Design review of a minibinder against a fibrinogen C-terminal domain

The surface that the binder covered, on a eumetazoan protein containing a fibrinogen C-terminal domain, was made of loops and helical segments. It offered exposed arginines, a histidine, a glutamate and several hydrophobic side chains, which the 64-residue binder met with three strands and adjoining loops.

Target sequence: MYVFCDMQTDQGGWIVIQKRIDGSVGFHRNWNEYKRGFGDKLSDYWLGLDIIHSLTSQGDYTLRIDMEDFAGSVRYAEYNKFVIGDEKDNFRLTVDQYSGDAGDTLRLHNNAQFSTKDRDNDNSRTHCAKSFKGGWWFNRCLHCNLNGEYFSDLSKAPRRQGEGILWSEWKLWEILKRVEMKIRLKIN

Starting binder: MRIVLFLVKDKKKGKRLKKKYQKNEDYDVVLYKPSEDKKEYALTINVLDEDEEKVKKELEKEKN

Here is the predicted structure of the unmutated complex.
Amino acid sequence: MYVFCDMQTDQGGWIVIQKRIDGSVGFHRNWNEYKRGFGDKLSDYWLGLDIIHSLTSQGDYTLRIDMEDFAGSVRYAEYNKFVIGDEKDNFRLTVDQYSGDAGDTLRLHNNAQFSTKDRDNDNSRTHCAKSFKGGWWFNRCLHCNLNGEYFSDLSKAPRRQGEGILWSEWKLWEILKRVEMKIRLKIN
Amino acid sequence: MRIVLFLVKDKKKGKRLKKKYQKNEDYDVVLYKPSEDKKEYALTINVLDEDEEKVKKELEKEKN
Repeated sequence: MYVFCDMQTDQGGWIVIQKRIDGSVGFHRNWNEYKRGFGDKLSDYWLGLDIIHSLTSQGDYTLRIDMEDFAGSVRYAEYNKFVIGDEKDNFRLTVDQYSGDAGDTLRLHNNAQFSTKDRDNDNSRTHCAKSFKGGWWFNRCLHCNLNGEYFSDLSKAPRRQGEGILWSEWKLWEILKRVEMKIRLKIN
Repeated sequence: MRIVLFLVKDKKKGKRLKKKYQKNEDYDVVLYKPSEDKKEYALTINVLDEDEEKVKKELEKEKN
């Protein structure tokens, strides 16, 4: 199994599970693609829900999310508990024990199942993944979406709020320039 | 679904509006605290596509 590691952030040891840096890879993918992973480890990619479940079910992992806006400001969120369920439970998200300076936005998605354009598991009577694009733990529908559509600058941002790469407790509905999701075995 | 954003200075008004729109089981409503250099709360409402203009008009009446 090949994984990309971040050996610099907070003394290293992070397995990168998602990266958005250049928009080279489309993220409006189907269920099977989100299961298996897609993209390029040297650019944008998604590790795969099967692998993320396998890792987080066999060890206690911290999730870290690094974010950058178009002004060059950086912020992060960490969750000292991060688990996703198996496919029978649609890779349900569990997060807890927030720290960081970006705001605890992912808590608003806690206990949501994963949805893609071809698999509607959200808590809305509408299909959130079709409305806001990408595969994500949509509820009714979102307060963040790190797998949203990539935009290379603010002048190209979507006209509709809620599309794009977002973290509402930092930038509301302003799209982000770069994001990276990574996991590491919990440090007690 | 669509997102309607309404800025409000008065925390009590923000809480009242959140409670009002939270009654609709199809909506998801959050009142965000002002960011470090802002004075206004941000009320965000995930609404059905067909309700967007109605909710915007109702909130326009709340500006003060």

At the start, binder Met1 and Ile3 lay against target Phe132, while Asp26 formed a salt bridge with target Arg125. The binder's second strand ran past His143, Ser168 and Glu169, and its third reached Leu172 and Trp173. Throughout, residues numbered above 100 are the target's and the rest are the binder's. All structures and changes in binding described here were computed, and none was measured.

1. With A42M, the binder's predicted hold on the target loosened sharply. Ala42, on the third strand, had rested against target Leu172, and the methionine variant could not be placed reliably. The site may have had room for little more than a methyl group. The starting design remained the running best.

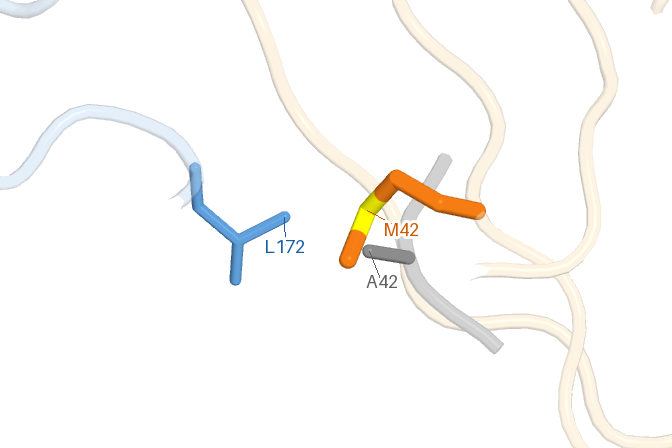
A42M beside target Leu172, with the old side chain in gray, the new one in orange and target residues in blue. In every panel, a dashed line is a polar contact in that particular model; the text counts only contacts that most of the models share.

2. The binder with V30L/T44I was expected to bind far less avidly than the running best. Val30, on the second strand, had touched target His143, and Thr44, on the third, had touched Trp173. The variant's binding geometry was uncertain. Both mutations added bulk and may have crowded the interface, but their effects could not be separated.

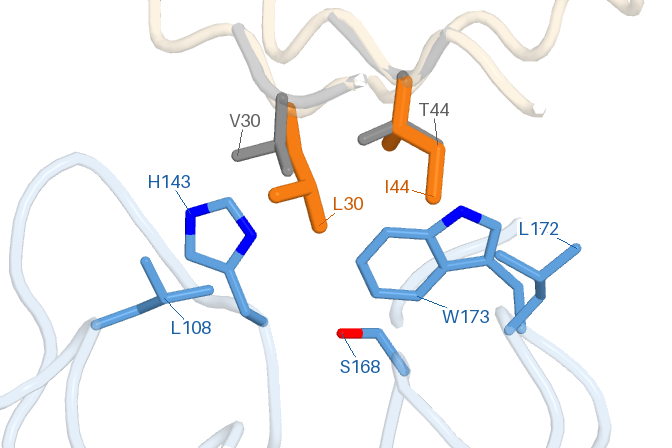
V30L/T44I laid onto the earlier design's pose, with target Leu108, His143, Ser168, Leu172 and Trp173.

3. Per the model, L5I/D28N probably impaired recognition of the target. Leu5, on the first strand, had only grazed target Gln161, whereas Asp28, on the second, had lain against Arg140 and hydrogen-bonded to His143. No dependable complex emerged. Removing a negative charge beside an arginine was a plausible cost, though the branching change at position 5 could also have mattered.

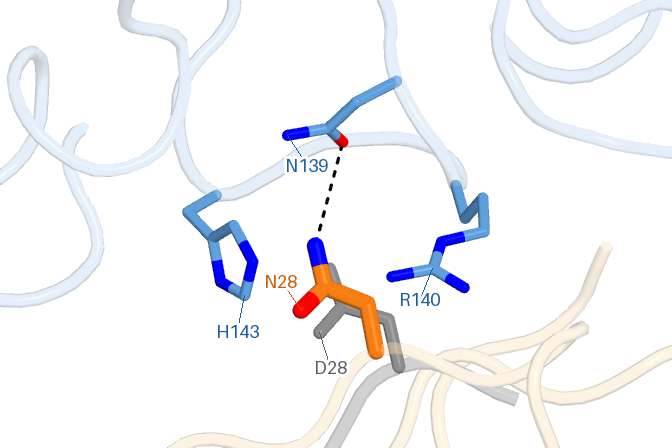
D28N with target Asn139, Arg140 and His143.

4. When R2Q/S35K was applied, predicted contact with the target strengthened. Arg2, on the first strand, had held a positive charge close to target Arg160, and neutral Gln2 hydrogen-bonded to that residue instead. Ser35, in a loop, had lacked a steady partner, whereas Lys35 formed a salt bridge with Glu169 and a hydrogen bond to its backbone. Either removing a repulsion or adding an attraction could have accounted for the gain. This variant became the running best.

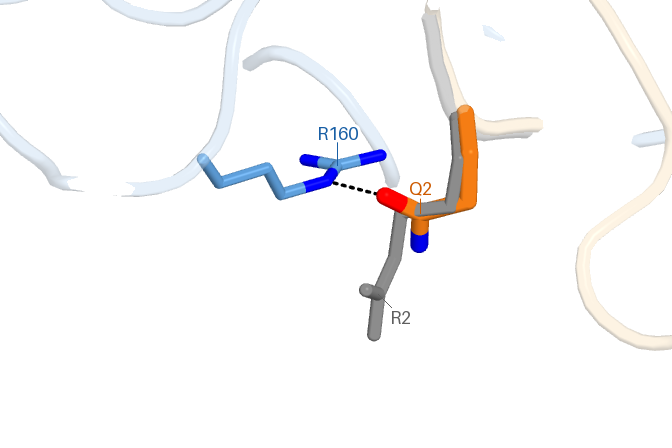
R2Q beside target Arg160.

5. The Y32R change hurt predicted binding. Tyr32, on the second strand, had hydrogen-bonded to target His143 and Ser168 and lain against Ser168, Glu169 and Leu172. Arginine kept both hydrogen bonds and added a salt bridge with Glu169, while binder Ile3 gained contact with Leu142. However, position 32 no longer touched Leu172, and in this setting the new contacts apparently did not make up for losing the ring.

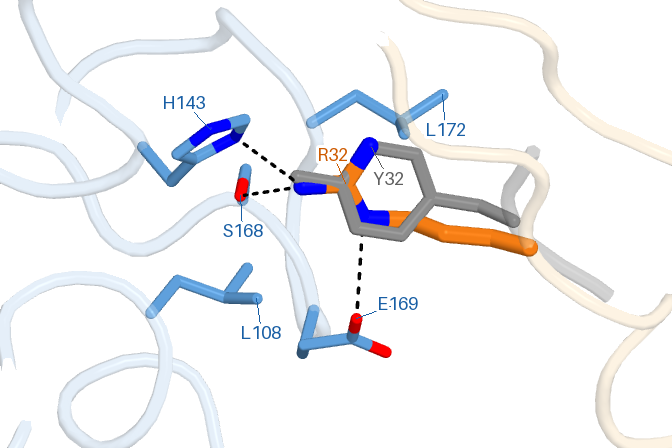
Y32R with target Leu108, His143, Ser168, Glu169 and Leu172.

6. With M1L/Y32I, the modelled association seemed to deteriorate severely. Met1 had nestled among target Thr126, Phe132, Arg140 and Cys141, its backbone bonding to Ser131 and Arg160. The variant had no trustworthy placement. Isoleucine could not supply the side-chain hydrogen bonds of Tyr32, and branched leucine may have fitted less well than flexible methionine, but neither mutation was tested alone.

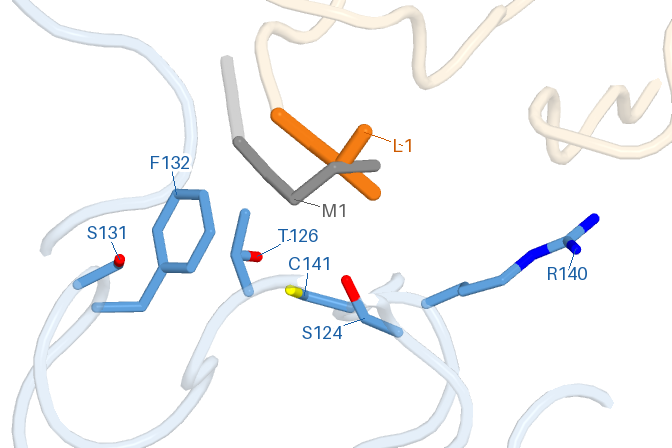
M1L with target Ser124, Thr126, Ser131, Phe132, Arg140 and Cys141.

7. With M1E, the binder's predicted hold loosened. Glu1 still touched target Thr126, Phe132 and Cys141 and added hydrogen bonds to Ser124 and the Cys141 backbone, but it lost the Arg140 contact and the backbone bond to Ser131. Binder Asn46 also switched its hydrogen bond from the backbone of Cys141 to that of Arg140. Placing a charge against Phe132 probably cost more than the new bonds returned.

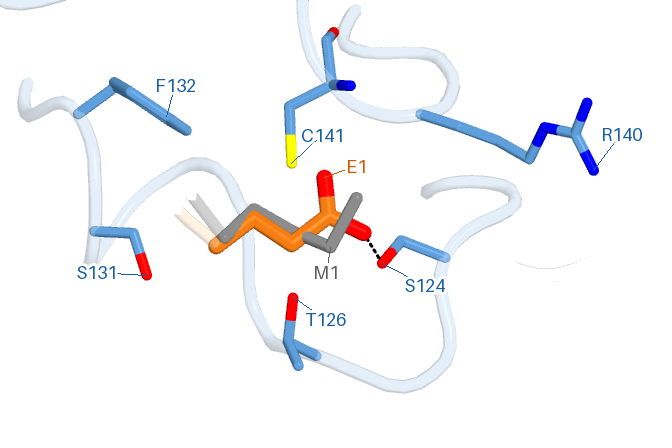
M1E with target Ser124, Thr126, Ser131, Phe132, Arg140 and Cys141.

8. The binder with Y32R/N46Q was expected to bind more avidly than the running best. Arg32 again kept the bonds to target His143 and Ser168, paired with Glu169 and gave up Leu172. On the third strand, Asn46 had touched Arg140 and bonded to the Cys141 backbone, whereas the longer Gln46 reached the backbones of both Cys141 and Leu142. Binder Thr44 also gained a hydrogen bond to Trp173. Since Y32R alone had been unfavorable, N46Q evidently made the difference, at least alongside Arg32. Both mutations were carried forward.

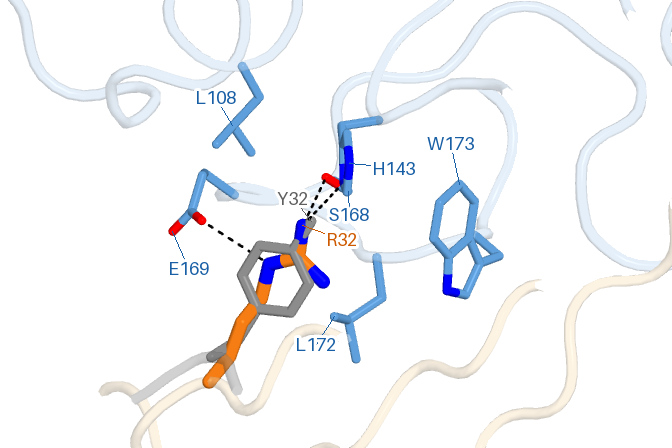
Y32R with target Leu108, His143, Ser168, Glu169, Leu172 and Trp173.

9. Per the model, K38R probably enhanced recognition of the target. Lys38, in a loop, had made no lasting contact, but Arg38 settled against target Leu172, as did binder Leu5. Lys35 lost its salt bridge with Glu169. Because the mutation preserved charge, better coverage of the hydrophobic Leu172 was the likelier explanation. This variant became the running best.

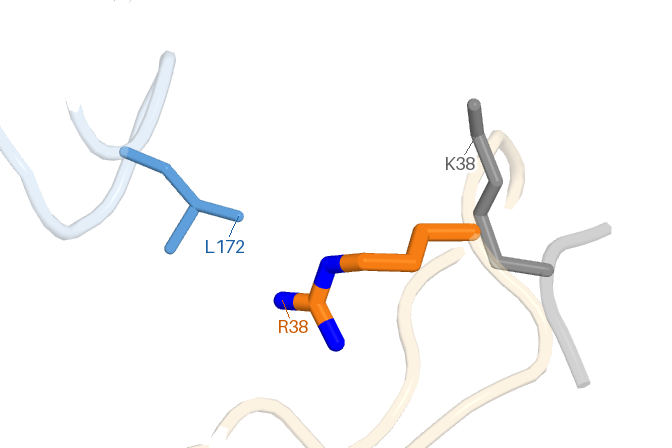
K38R beside target Leu172.

10. When Y27Q/T44Y was applied, predicted contact with the target weakened greatly. Tyr27, in a loop, had bonded to target Arg140 through its backbone, while Thr44 had both touched and hydrogen-bonded to Trp173. The complex could not be modelled with any certainty. Glutamine could in principle have kept a backbone bond, so a bulky ring at position 44 was the more obvious suspect, though an unproven one.

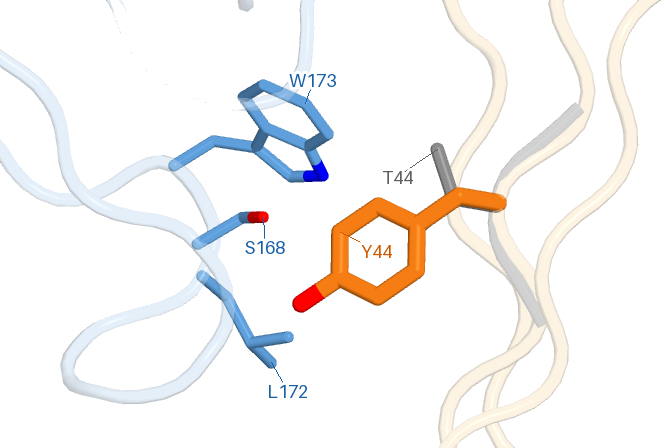
T44Y in the variant laid onto the earlier design's pose, with target Ser168, Leu172 and Trp173.

11. The L5A/Y27F change was predicted to hurt binding. Leu5 had lain against target Leu172 and Trp173, whereas Ala5 only brushed Gln161 and Trp173. Phe27 preserved the backbone bond to Arg140. The contacts therefore pointed to lost hydrophobic packing at position 5, although a role for the missing tyrosine hydroxyl was not excluded.

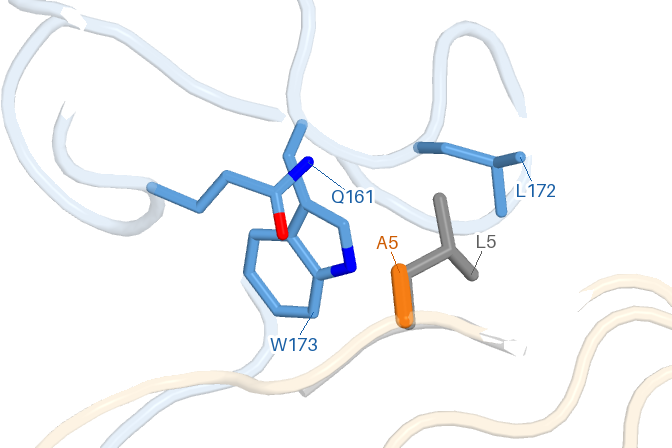
L5A with target Gln161, Leu172 and Trp173.

12. With R32H/T44V, the modelled association seemed to deteriorate greatly. His32 touched target Leu172 and hydrogen-bonded to Glu169, but lacked arginine's salt bridge and its bonds to His143 and Ser168. Val44, nearly the same shape as threonine, stayed against Trp173 with no hydroxyl to bond to it. Lost polar interactions at either position could have explained the drop.

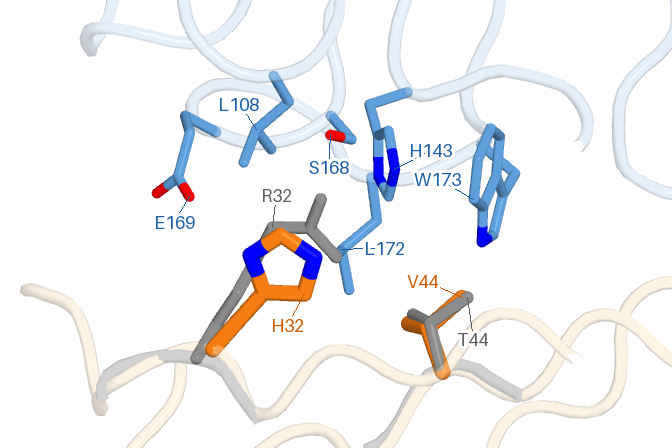
R32H/T44V with target Leu108, His143, Ser168, Glu169, Leu172 and Trp173.

13. With R32A, the binder's predicted hold loosened. Alanine made no stable contact where arginine had engaged target His143, Ser168 and Glu169, and binder Leu5 slipped away from Leu172. This single mutation suggested that position 32 needed a side chain long and polar enough to reach those partners.

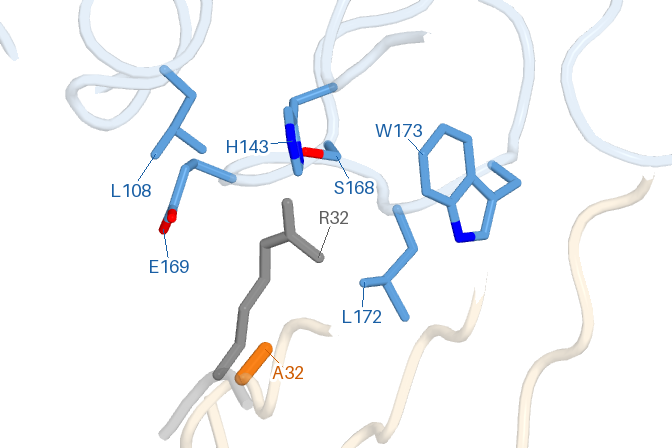
R32A with target Leu108, His143, Ser168, Glu169, Leu172 and Trp173.

14. The binder with D28H/K35Y was expected to bind much less avidly than the running best. His28 kept a hydrogen bond to target His143 and pressed against both it and Arg140. Tyr35 exchanged lysine's bond to the Glu169 backbone for contact with Leu172. Elsewhere, binder Leu5 lost Leu172 and Val30 lost His143. The two rings may have displaced existing contacts, and both also removed a charge complementary to the nearby target surface.

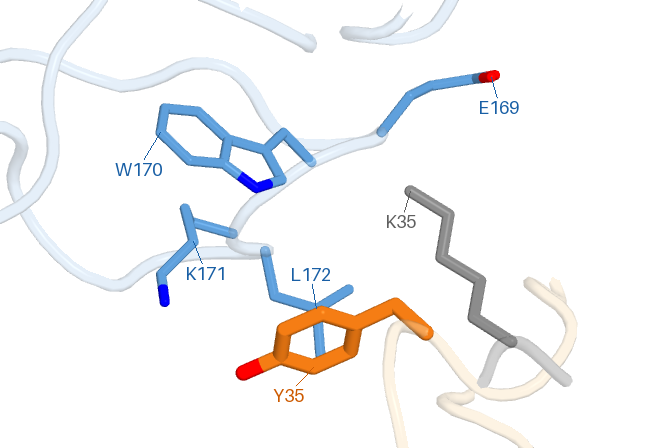
K35Y with target Glu169, Trp170, Lys171 and Leu172.

15. Per the model, Q2M/D28S probably impaired recognition of the target. Met2 touched target Arg160 but lacked glutamine's hydrogen bond. Ser28 bonded to the Arg140 backbone instead of His143, which also lost its contact with binder Val30 and its bond with Arg32. The loosening around His143 suggested a cost from D28S, but Q2M may have shared in it.

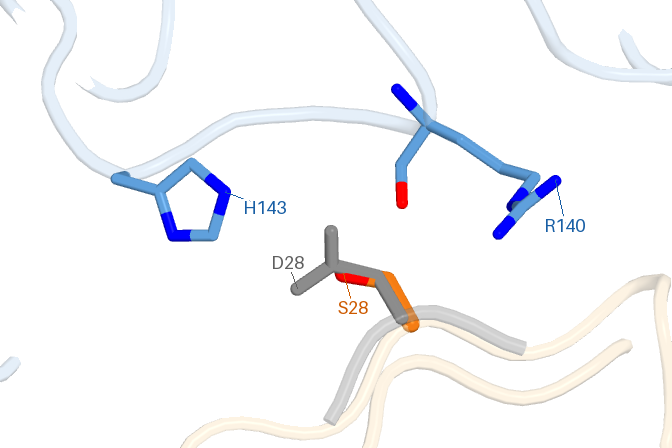
D28S with target Arg140 and His143.

16. When Y27E/L48W was applied, predicted contact with the target weakened markedly. Glu27 scarcely met target Arg140 despite their opposite charges, and the backbone bond was gone. In another loop, Trp48 lay against Arg125 as leucine had. Binder Met1 lost Phe132, and both Val30 and Arg32 lost His143. Such scattered losses suggested that the binder had shifted, without showing which mutation was responsible.

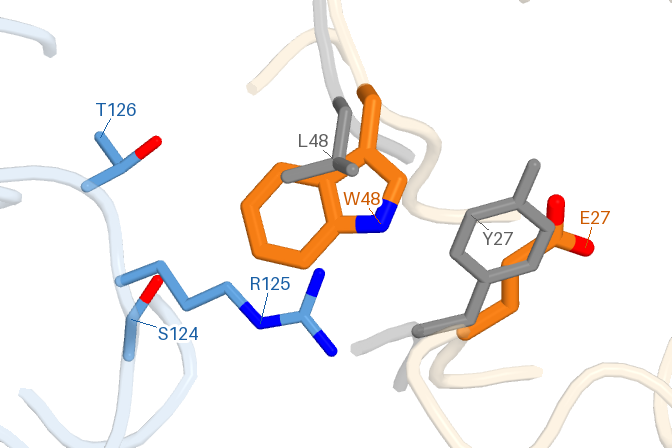
Y27E/L48W with target Ser124, Arg125 and Thr126.

17. The T44M change hurt predicted binding badly. Met44 touched target Leu172 as well as Trp173, but the hydrogen bond to Trp173 disappeared, as did the one between binder Arg32 and His143. Extra hydrophobic contact was apparently a poor exchange for a compact, polar side chain, a reading consistent with the isoleucine, tyrosine and valine variants at this position.

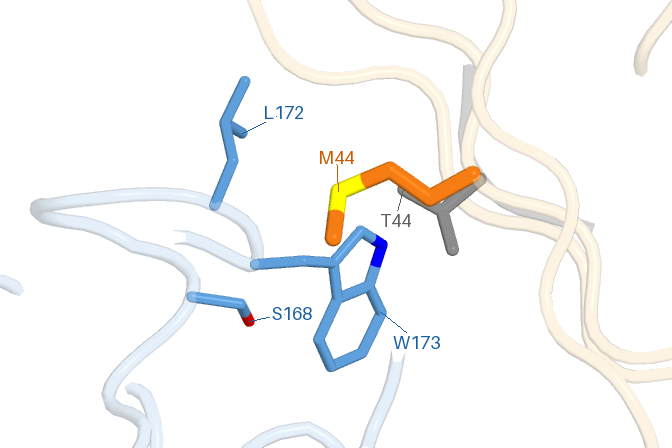
T44M with target Ser168, Leu172 and Trp173.

The best design overall came from variant 9 and carried R2Q/Y32R/S35K/K38R/N46Q. It was predicted to bind far better than the starting design, and its interface was modelled with confidence.

Final binder: MQIVLFLVKDKKKGKRLKKKYQKNEDYDVVLRKPKEDRKEYALTIQVLDEDEEKVKKELEKEKN

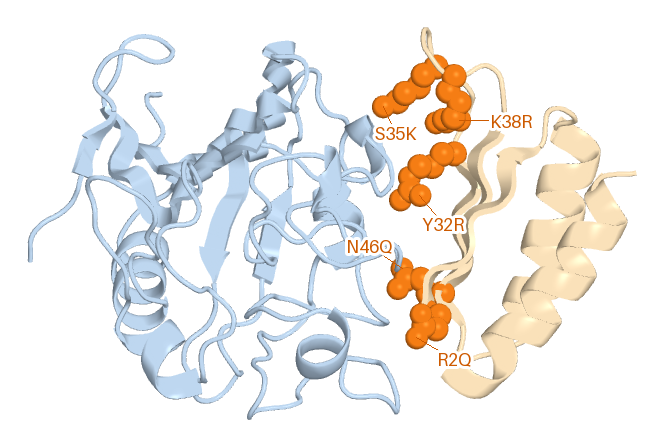
The whole final complex, with the target in pale blue, the binder in pale orange and the side chains that differ from the start as orange spheres.

On this target, the predictions favored hydrophobic cover in two places. Binder Met1 and Ile3 served target Phe132, where glutamate at position 1 was unfavorable. Leu5, Ala42 and the side chain of Arg38 covered Leu172, with Ile3 and Leu5 also meeting Trp173. Alanine at 42 and the small, polar threonine at 44 were best left alone, since every variant replacing either fared far worse.

Between these patches, the predictions favored polar side chains with the right reach: Asp28 for target His143, Arg32 for His143, Ser168 and Glu169, and Gln46 for the backbones of Cys141 and Leu142. Arg32 belonged with Gln46, as tyrosine was preferred while Asn46 remained. At the edges, the favored arrangement had neutral Gln2 beside Arg160, Lys35 beside Glu169 and Tyr27 bonding to Arg140 through its backbone, although these choices were tested only in paired mutations. The salt bridge from Asp26 to Arg125 was never varied. The changes to avoid were added bulk at 42 or 44, truncation at 32, and those that gained a local contact while loosening the network around target His143.